The target was makorin (MKRN), an E3 ubiquitin-protein ligase from Arabidopsis thaliana. The site lay in its cysteine-rich RING region, on a surface made of loops and short helices.

Target sequence: MSDRILCKFFVHGSCLKGENCEFSHDSKDPPNNVCTFYQKRICLYGSRCRYDHVRAASNLPLSSDSESLDRSISTTPSRHLQQQGDNNDGDKSSNVYCIHPREYPICSFAAAGDCPRGNQCPHMHGDLCNTCGKKCLHPFRPEEREEHTKECEKKQKHIEALKQSQDIECSVCLDRILSKATPGERKFGLLTECDHPFCIQCIRNWRSSAPVSGMDVNSTLRACPICRKLSYFVVPSVVWYSSPEEKKEIIDIYKAKLRSIDCKHFNFGNGNCPFGASCFYKHAYSDGHLEEVVLRHLGSQEGETVITDSIRLSEFLGGLQIF

The starting minibinder, 82 residues long: SKVKIVVTVEGDPEELKIIAISLRVLARKLKLKVEVTIETDGTTITVKVEGSPEEVVMFRYLLEILAKKFGAQVTVVEIEVE

Co-folded model of the target and the binder:
């Protein structure tokens, strides 16, 4: 705290504090292990800093320091960096020109996982994130720590879900779904009412099969081809689930995504959506208010129309050719 | 009521072996009476399916999806309704 660093305003002839300046108006070469941020007036860590806060000696032959920084904080002093006025510790009248700890950047190399300078780095290293193992948590910005922790745990959860999904095979084609050639093919097609895994292409091909005359499409094509449970929706996902809670989360994310898109059949109240309350798309009027939704029973992914016809056996089989 | 169909699948011999395995797996999962025979020329499989009309339709659609994946040609040869 009481240690001084070369005043950048003094170097440029613009220090307004004069003798009240806590920074040195005398140059000194940085010693080994000296905090360069302190020397550049952007370190306020005091006893928490890993490097020595050494004052520039006033006896140096050259009073102006050639420690002219490139774009770091020393040559472009922000006046708000010196505005300790309202909420500073001004009771001490120390006239500190250092950056507040919250404004102090952390080392980007350490935050990315490896700092080549190690303990000799002149920059502050963040606290270790136990999830990703990187020193990326700013000690004085709790909002950024919370945001990183949340995002980091989300990424780790996704990686684990991908690992658990690697061996899952499609119930129709028997291929491992995540081993398919293209990213568009490496998707599951989840059914809401059962847990049979399908690749997105097989389940979509099943549901878009040409109906025979008189077929009940809902009881046939909207049913799972394996267990025959009716599921009105196919939910695409790049991962499979290991619990009902994870499944619900995947489905809810997909629903929320679709609800951000105006339903073309509803057409802002000017049309009739064949899926009604079961539609996953947004049913908003022109003024932005939403149609009242009582219960969602039926929706087609991507807005497909669902048609239900009664099928007699003779009509069903009449569509098949016999030689 | 029961329906019996006979379907032939024509295609590449190696892919037909895969198709036959997949059809037998599907039949077991669906608890359907299905007989899969690879013909002696190896370029044709014969699939006999017996069940309710709904069961037979569902299995035929799955068969066609699987055949389409491998570029195989599907022909319904025989239909018998009880």

All structures and binding changes here were predicted by computation, and none was observed in an experiment. Each variant was made from the best design so far, the incumbent, and compared with it. The first incumbent was the starting design, which had no reliably predicted position on the target.

## Variant 1: I65K

The swap I65K, in the binder's second helix, ranked lower than the start. It replaced a branched hydrophobic side chain with a long, positively charged one. Neither design could be placed on the target with confidence, so contacts could not explain the drop.

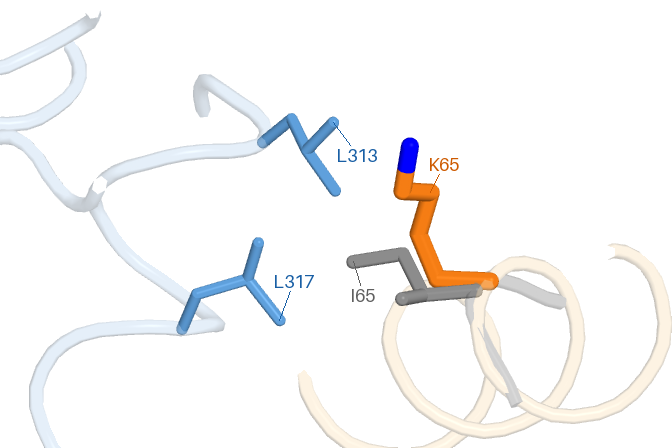
I65K near target L313 and L317, with the old binder laid onto the new pose, the old side chain in gray, the new one in orange and target residues in blue. In every panel, a dashed line is a polar contact in that particular model; only those that persist from model to model count as bonds in the text.

## Variant 2: F70N

Computed binding went down with F70N, farther along the same helix. A large aromatic ring gave way to a small polar amide, but the binding arrangement stayed uncertain and offered no structural explanation.

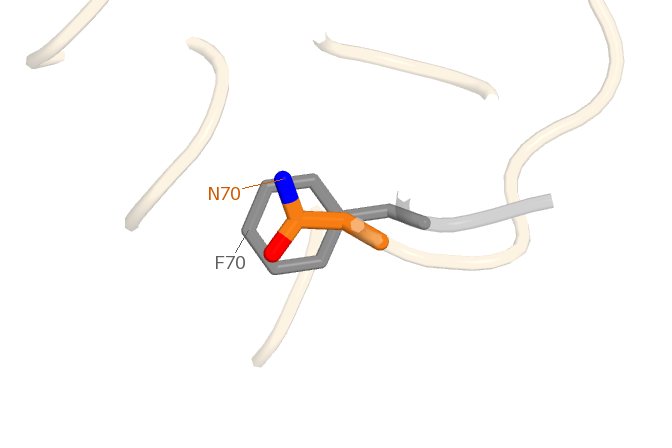
F70N, with no target residue close enough to be drawn.

## Variant 3: F70Y

F70Y ranked higher and became the incumbent. The binder now had a well-defined place on the target, where Y70 lightly brushed the target's C173 and D175. Tyrosine keeps phenylalanine's ring and adds a hydroxyl, which may have suited the polar surroundings of D175, though such faint contacts explained little on their own.

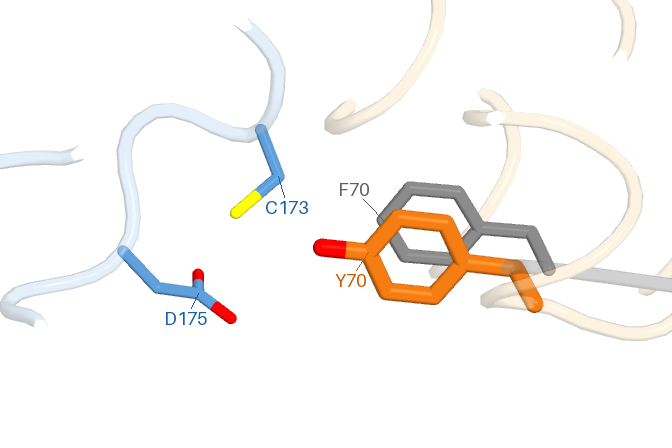
F70Y beside target C173 and D175.

## Variant 4: L62V

With L62V, in the second helix, computed binding fell sharply. L62 had nestled against the target's V172, W206 and P225, a hydrophobic patch, and the valine variant had no dependable placement. Valine is also hydrophobic, but it is shorter and less comfortable in a helix, so it probably filled this space poorly.

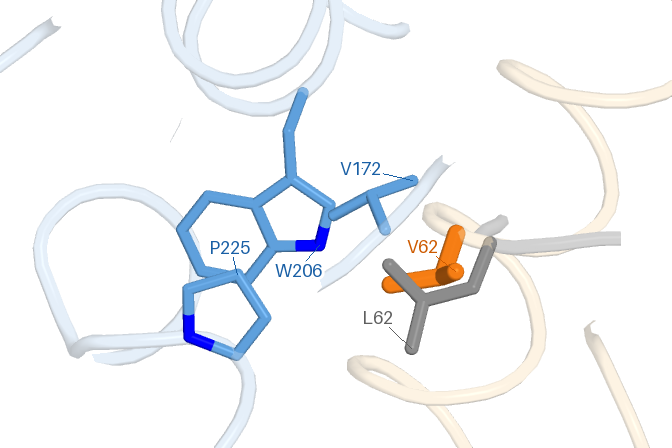
L62V with target V172, W206 and P225.

## Variant 5: Y70W

Y70W ranked below the incumbent. Tyrosine's light touch on the target's C173 and D175 gave way to an uncertain complex. Tyrosine had now outranked phenylalanine, asparagine and tryptophan, suggesting that the position favored a single ring with a polar tip over polarity or bulk alone.

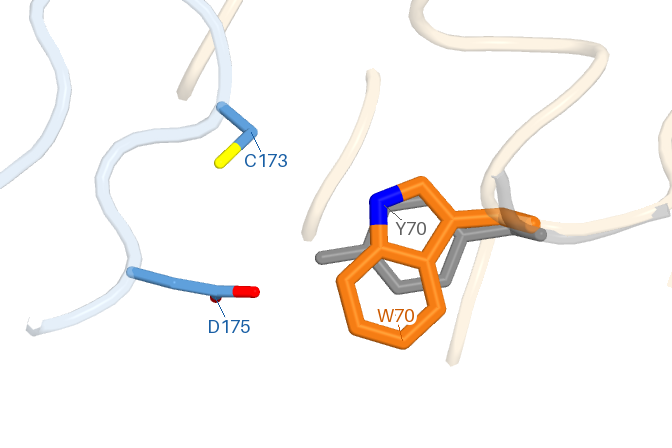
Y70W next to target C173 and D175.

## Variant 6: M58V and L62F

Pairing M58V with L62F sent computed binding far down. The two positions sat a turn apart on the second helix, where both had pressed on the target's W206 and P225. M58 had also reached the target's R228, and L62 its V172.

The variant could not be positioned reliably. Valine may have been too short at 58, or phenylalanine too bulky at 62, but their effects could not be separated.

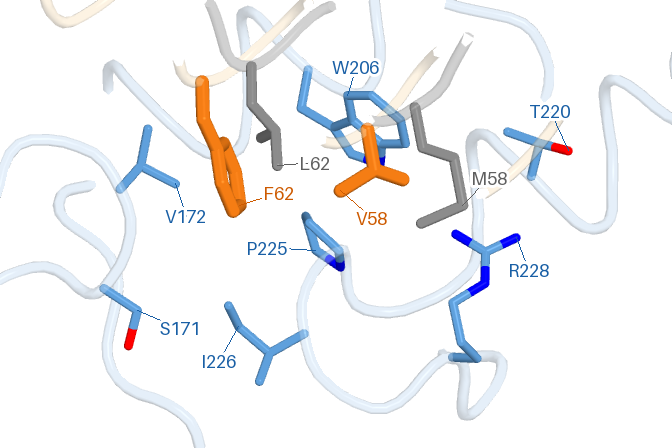
M58V and L62F among target residues including V172, W206, P225 and R228.

## Variant 7: L30H

L30H, in the binder's first helix, ranked far lower. L30 had rested against the target's I226, a pairing of two nonpolar side chains, and with histidine the predicted arrangement became unreliable. A flat, polar ring was probably a poor partner for that isoleucine.

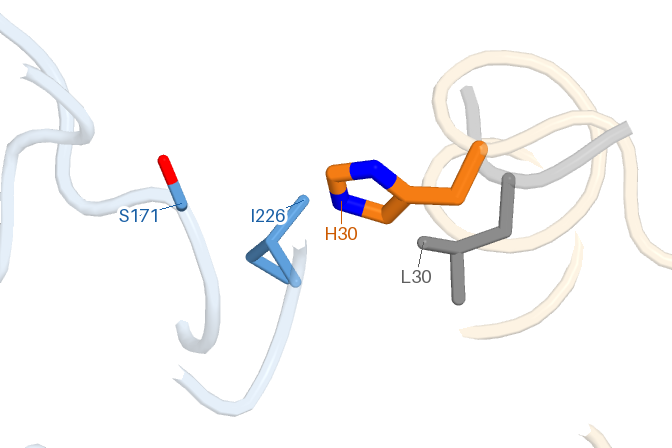
L30H near target S171 and I226, with the old binder laid onto the new pose.

## Variant 8: I65M

Computed binding dropped steeply with I65M. The isoleucine had lain against C202, N205 and W206 on a target helix, whereas the methionine variant found no settled position. Since lysine had also lost here, a compact, branched hydrophobic side chain seemed to fit better than a long, flexible one. The F70Y design remained the incumbent.

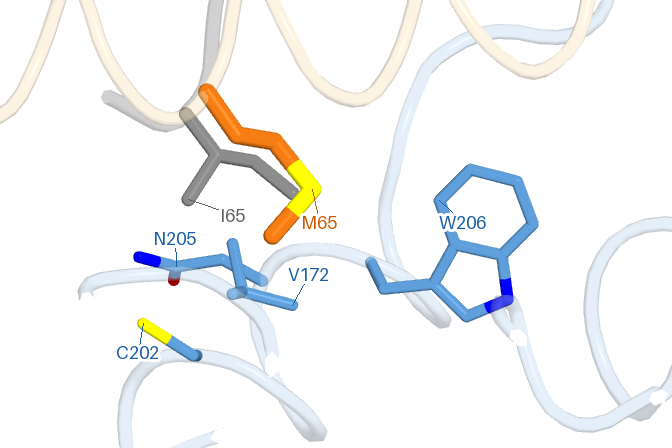
I65M with target V172, C202, N205 and W206.

## Variant 9: I18R, I21R, V25F and Y61M

Together, I18R, I21R, V25F and Y61M ranked far higher, and all four swaps were carried forward.

Three lay on the first helix, facing a target loop. I18 had made no lasting contact, but R18 formed a salt bridge with the target's negatively charged D175. R21 leaned on the target's L174, which I21 had only grazed, a reminder that arginine's long side chain can pack as well as carry charge. F25 kept valine's contact with L174 and extended to the target's S171. The binder's unchanged S22 also gained hydrogen bonds to the target backbone at V172 and C173.

On the second helix, Y61 had contacted the target's W206, S209, M215 and L221 and hydrogen-bonded to the backbone of A210. The slimmer M61 touched W206 and T220, and the binder's I65 lost contact with the target's C202. A closer fit along the loop plausibly outweighed those losses, but no single swap could take the credit.

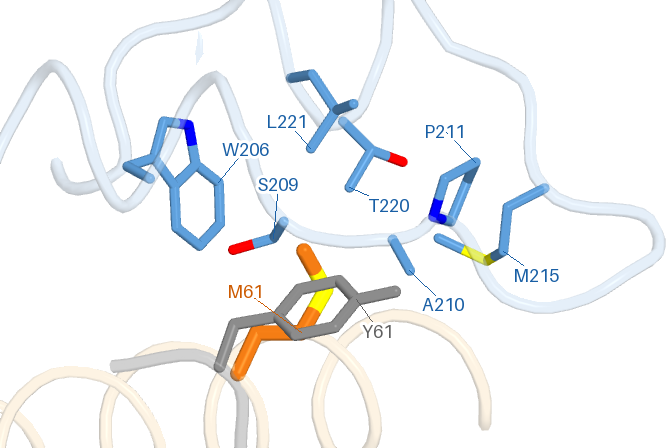
Y61M with target W206, S209, A210, P211, M215, T220 and L221.

## Variant 10: R21I, F25V, M61Y and I65D

The combination of R21I, F25V, M61Y and I65D ranked far below the new incumbent. Three swaps restored earlier residues, removing side chains that had met the target's S171, L174, W206 and T220. The fourth put a negative charge where I65 had touched the target's N205 and W206.

No trustworthy complex emerged. Burying aspartate against a tryptophan would likely be costly, but the reversions may have contributed too.

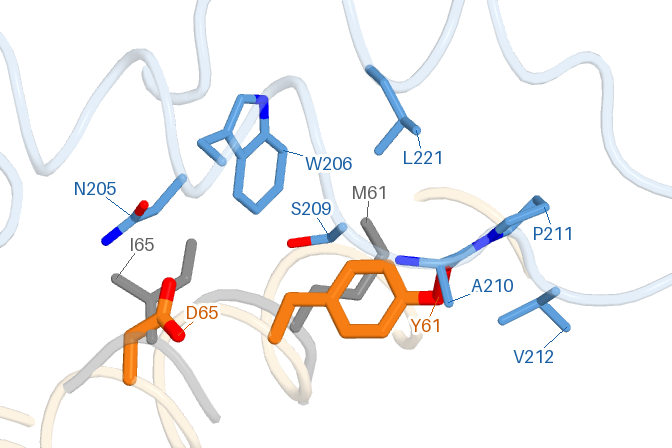
M61Y and I65D near target residues including N205, W206, S209 and L221.

## Variant 11: S22V and F25L

Computed binding went down a long way with S22V and F25L. This time the binder kept a clear position. V22 still touched the target's L174, but it lacked serine's hydroxyl, and the hydrogen bonds to the backbone of V172 and C173 vanished. L25 only skimmed L174 and no longer reached S171.

Elsewhere, the binder's E54 gained a hydrogen bond to the target's T220, M58 met that same threonine, and E55 formed a salt bridge with the target's R228. These additions apparently could not offset the looser fit at the loop, whichever swap mattered more.

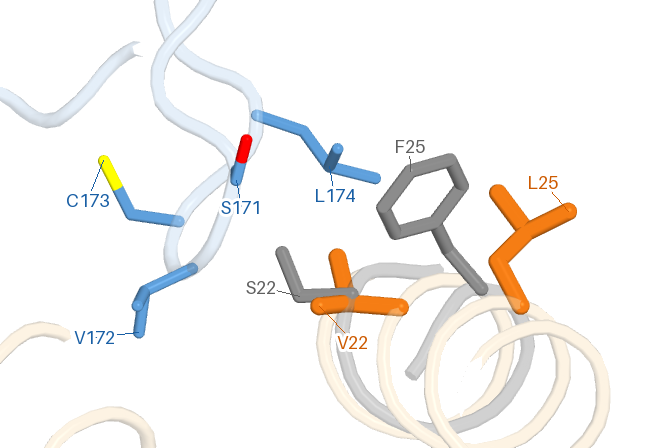
S22V and F25L along target S171, V172, C173 and L174.

## Variant 12: R21I, F25V, L26Q and M61Y

A variant carrying R21I, F25V, L26Q and M61Y ranked far lower. L26 had made only glancing contact with the target's S171, V172 and I226, and glutamine brought a polar group into that mostly nonpolar spot. The binder's placement became doubtful. The three reversions shared with variant 10 offered a possible common cause, although an effect of L26Q could not be excluded.

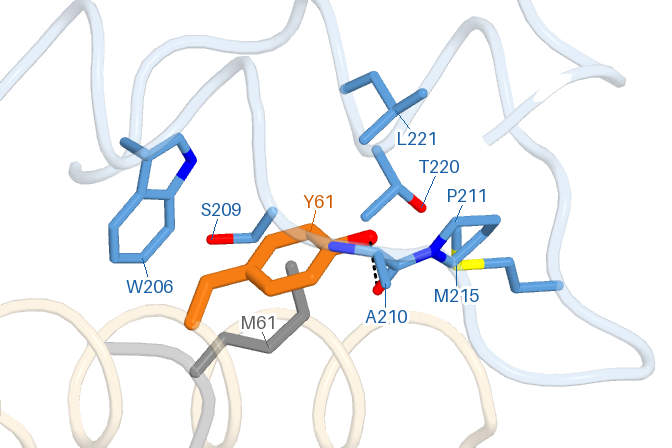
M61Y among target residues including W206, A210, M215 and T220.

## Variant 13: M58Y

M58Y left computed binding essentially unchanged, and the incumbent stayed. Tyrosine kept methionine's contacts with the target's W206 and R228, added T220 and P225, and hydrogen-bonded to the P225 backbone.

Other contacts shifted as well. The binder's R21 gained a salt bridge with the target's E169, S22 traded packing against L174 for C173, and the target's V172 gained the binder's L26 as a partner while losing L62. A busier interface did not mean a higher rank, and the contacts did not reveal why.

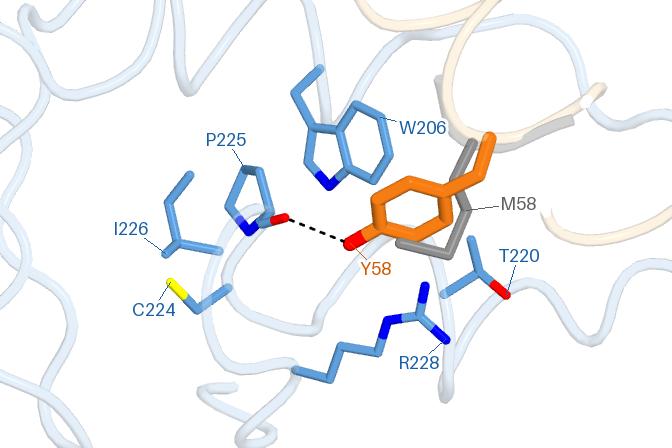
M58Y with target W206, T220, C224, P225, I226 and R228.

## Variant 14: V57E and M58W

With V57E and M58W, computed binding went up slightly, and both swaps were kept. E57 preserved valine's contacts with the target's V212 and M215 and added a hydrogen bond to the V212 backbone. W58 retained the target's W206 and R228, spread onto T220, A223 and P225, and hydrogen-bonded to the P225 backbone. The binder's M61 also picked up the target's P211.

Tryptophan offers a broad face and a hydrogen-bond donor, which may have suited this patch. Yet tyrosine had made similar contacts without a gain, and neither swap was tried alone, so the small advantage belonged to the pair.

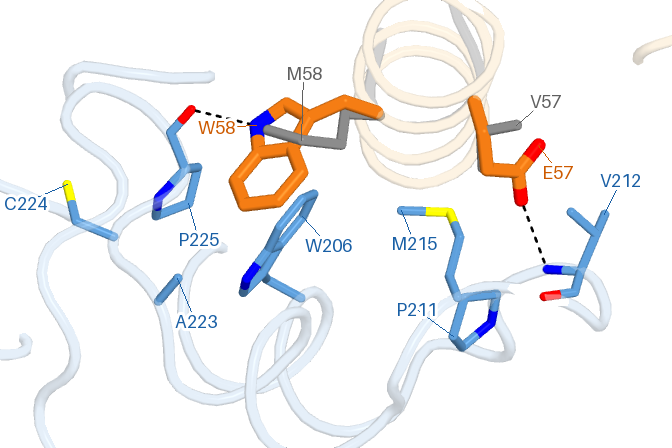
V57E and M58W near target residues including W206, V212, M215, A223 and P225.

## What the predictions favored

Variant 14 was the best design overall and ranked far above the start. It carried I18R, I21R, V25F, V57E, M58W, Y61M and F70Y.

Final sequence: SKVKIVVTVEGDPEELKRIARSLRFLARKLKLKVEVTIETDGTTITVKVEGSPEEVEWFRMLLEILAKKYGAQVTVVEIEVE

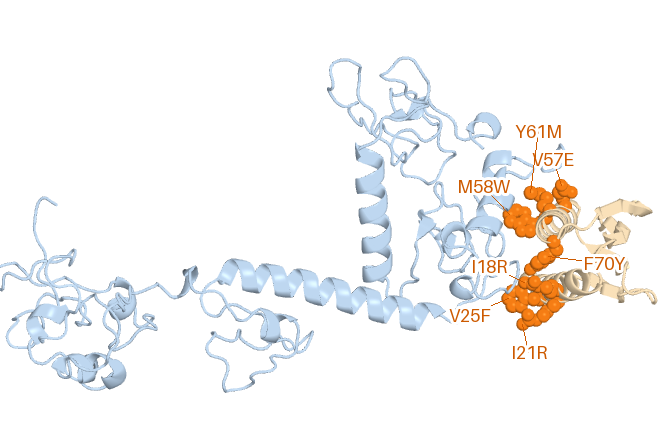
The whole final complex, with the target in pale blue, the binder in pale orange and side chains that differ from the start as orange spheres.

Along the target loop from S171 to D175, the predictions favored a mix of packing and polar contacts. The binder's R21 and F25 covered L174, while a small hydroxyl side chain at 22 bonded to the loop's backbone and L66 met V172 and C173. The target's D175 took salt bridges from R18 and K69 and a hydrogen bond from Y70, although K69 also sat near the target's like-charged K180.

Around the target's W206, they favored well-fitted hydrophobic side chains: a large one at binder position 58, methionine at 61, leucine at 62 and isoleucine at 65. At the edges, the binder's L30 met I226, its E54 paired with R228, and its E57 lay against V212 and M215.

Single swaps gave the clearest support to leucine at 30 and 62, isoleucine at 65 and tyrosine at 70. The predictions argued against putting polar or charged residues at 30 or 65, against giving up S22 and F25 together, and against treating hydrophobic residues as interchangeable at 62 or 65.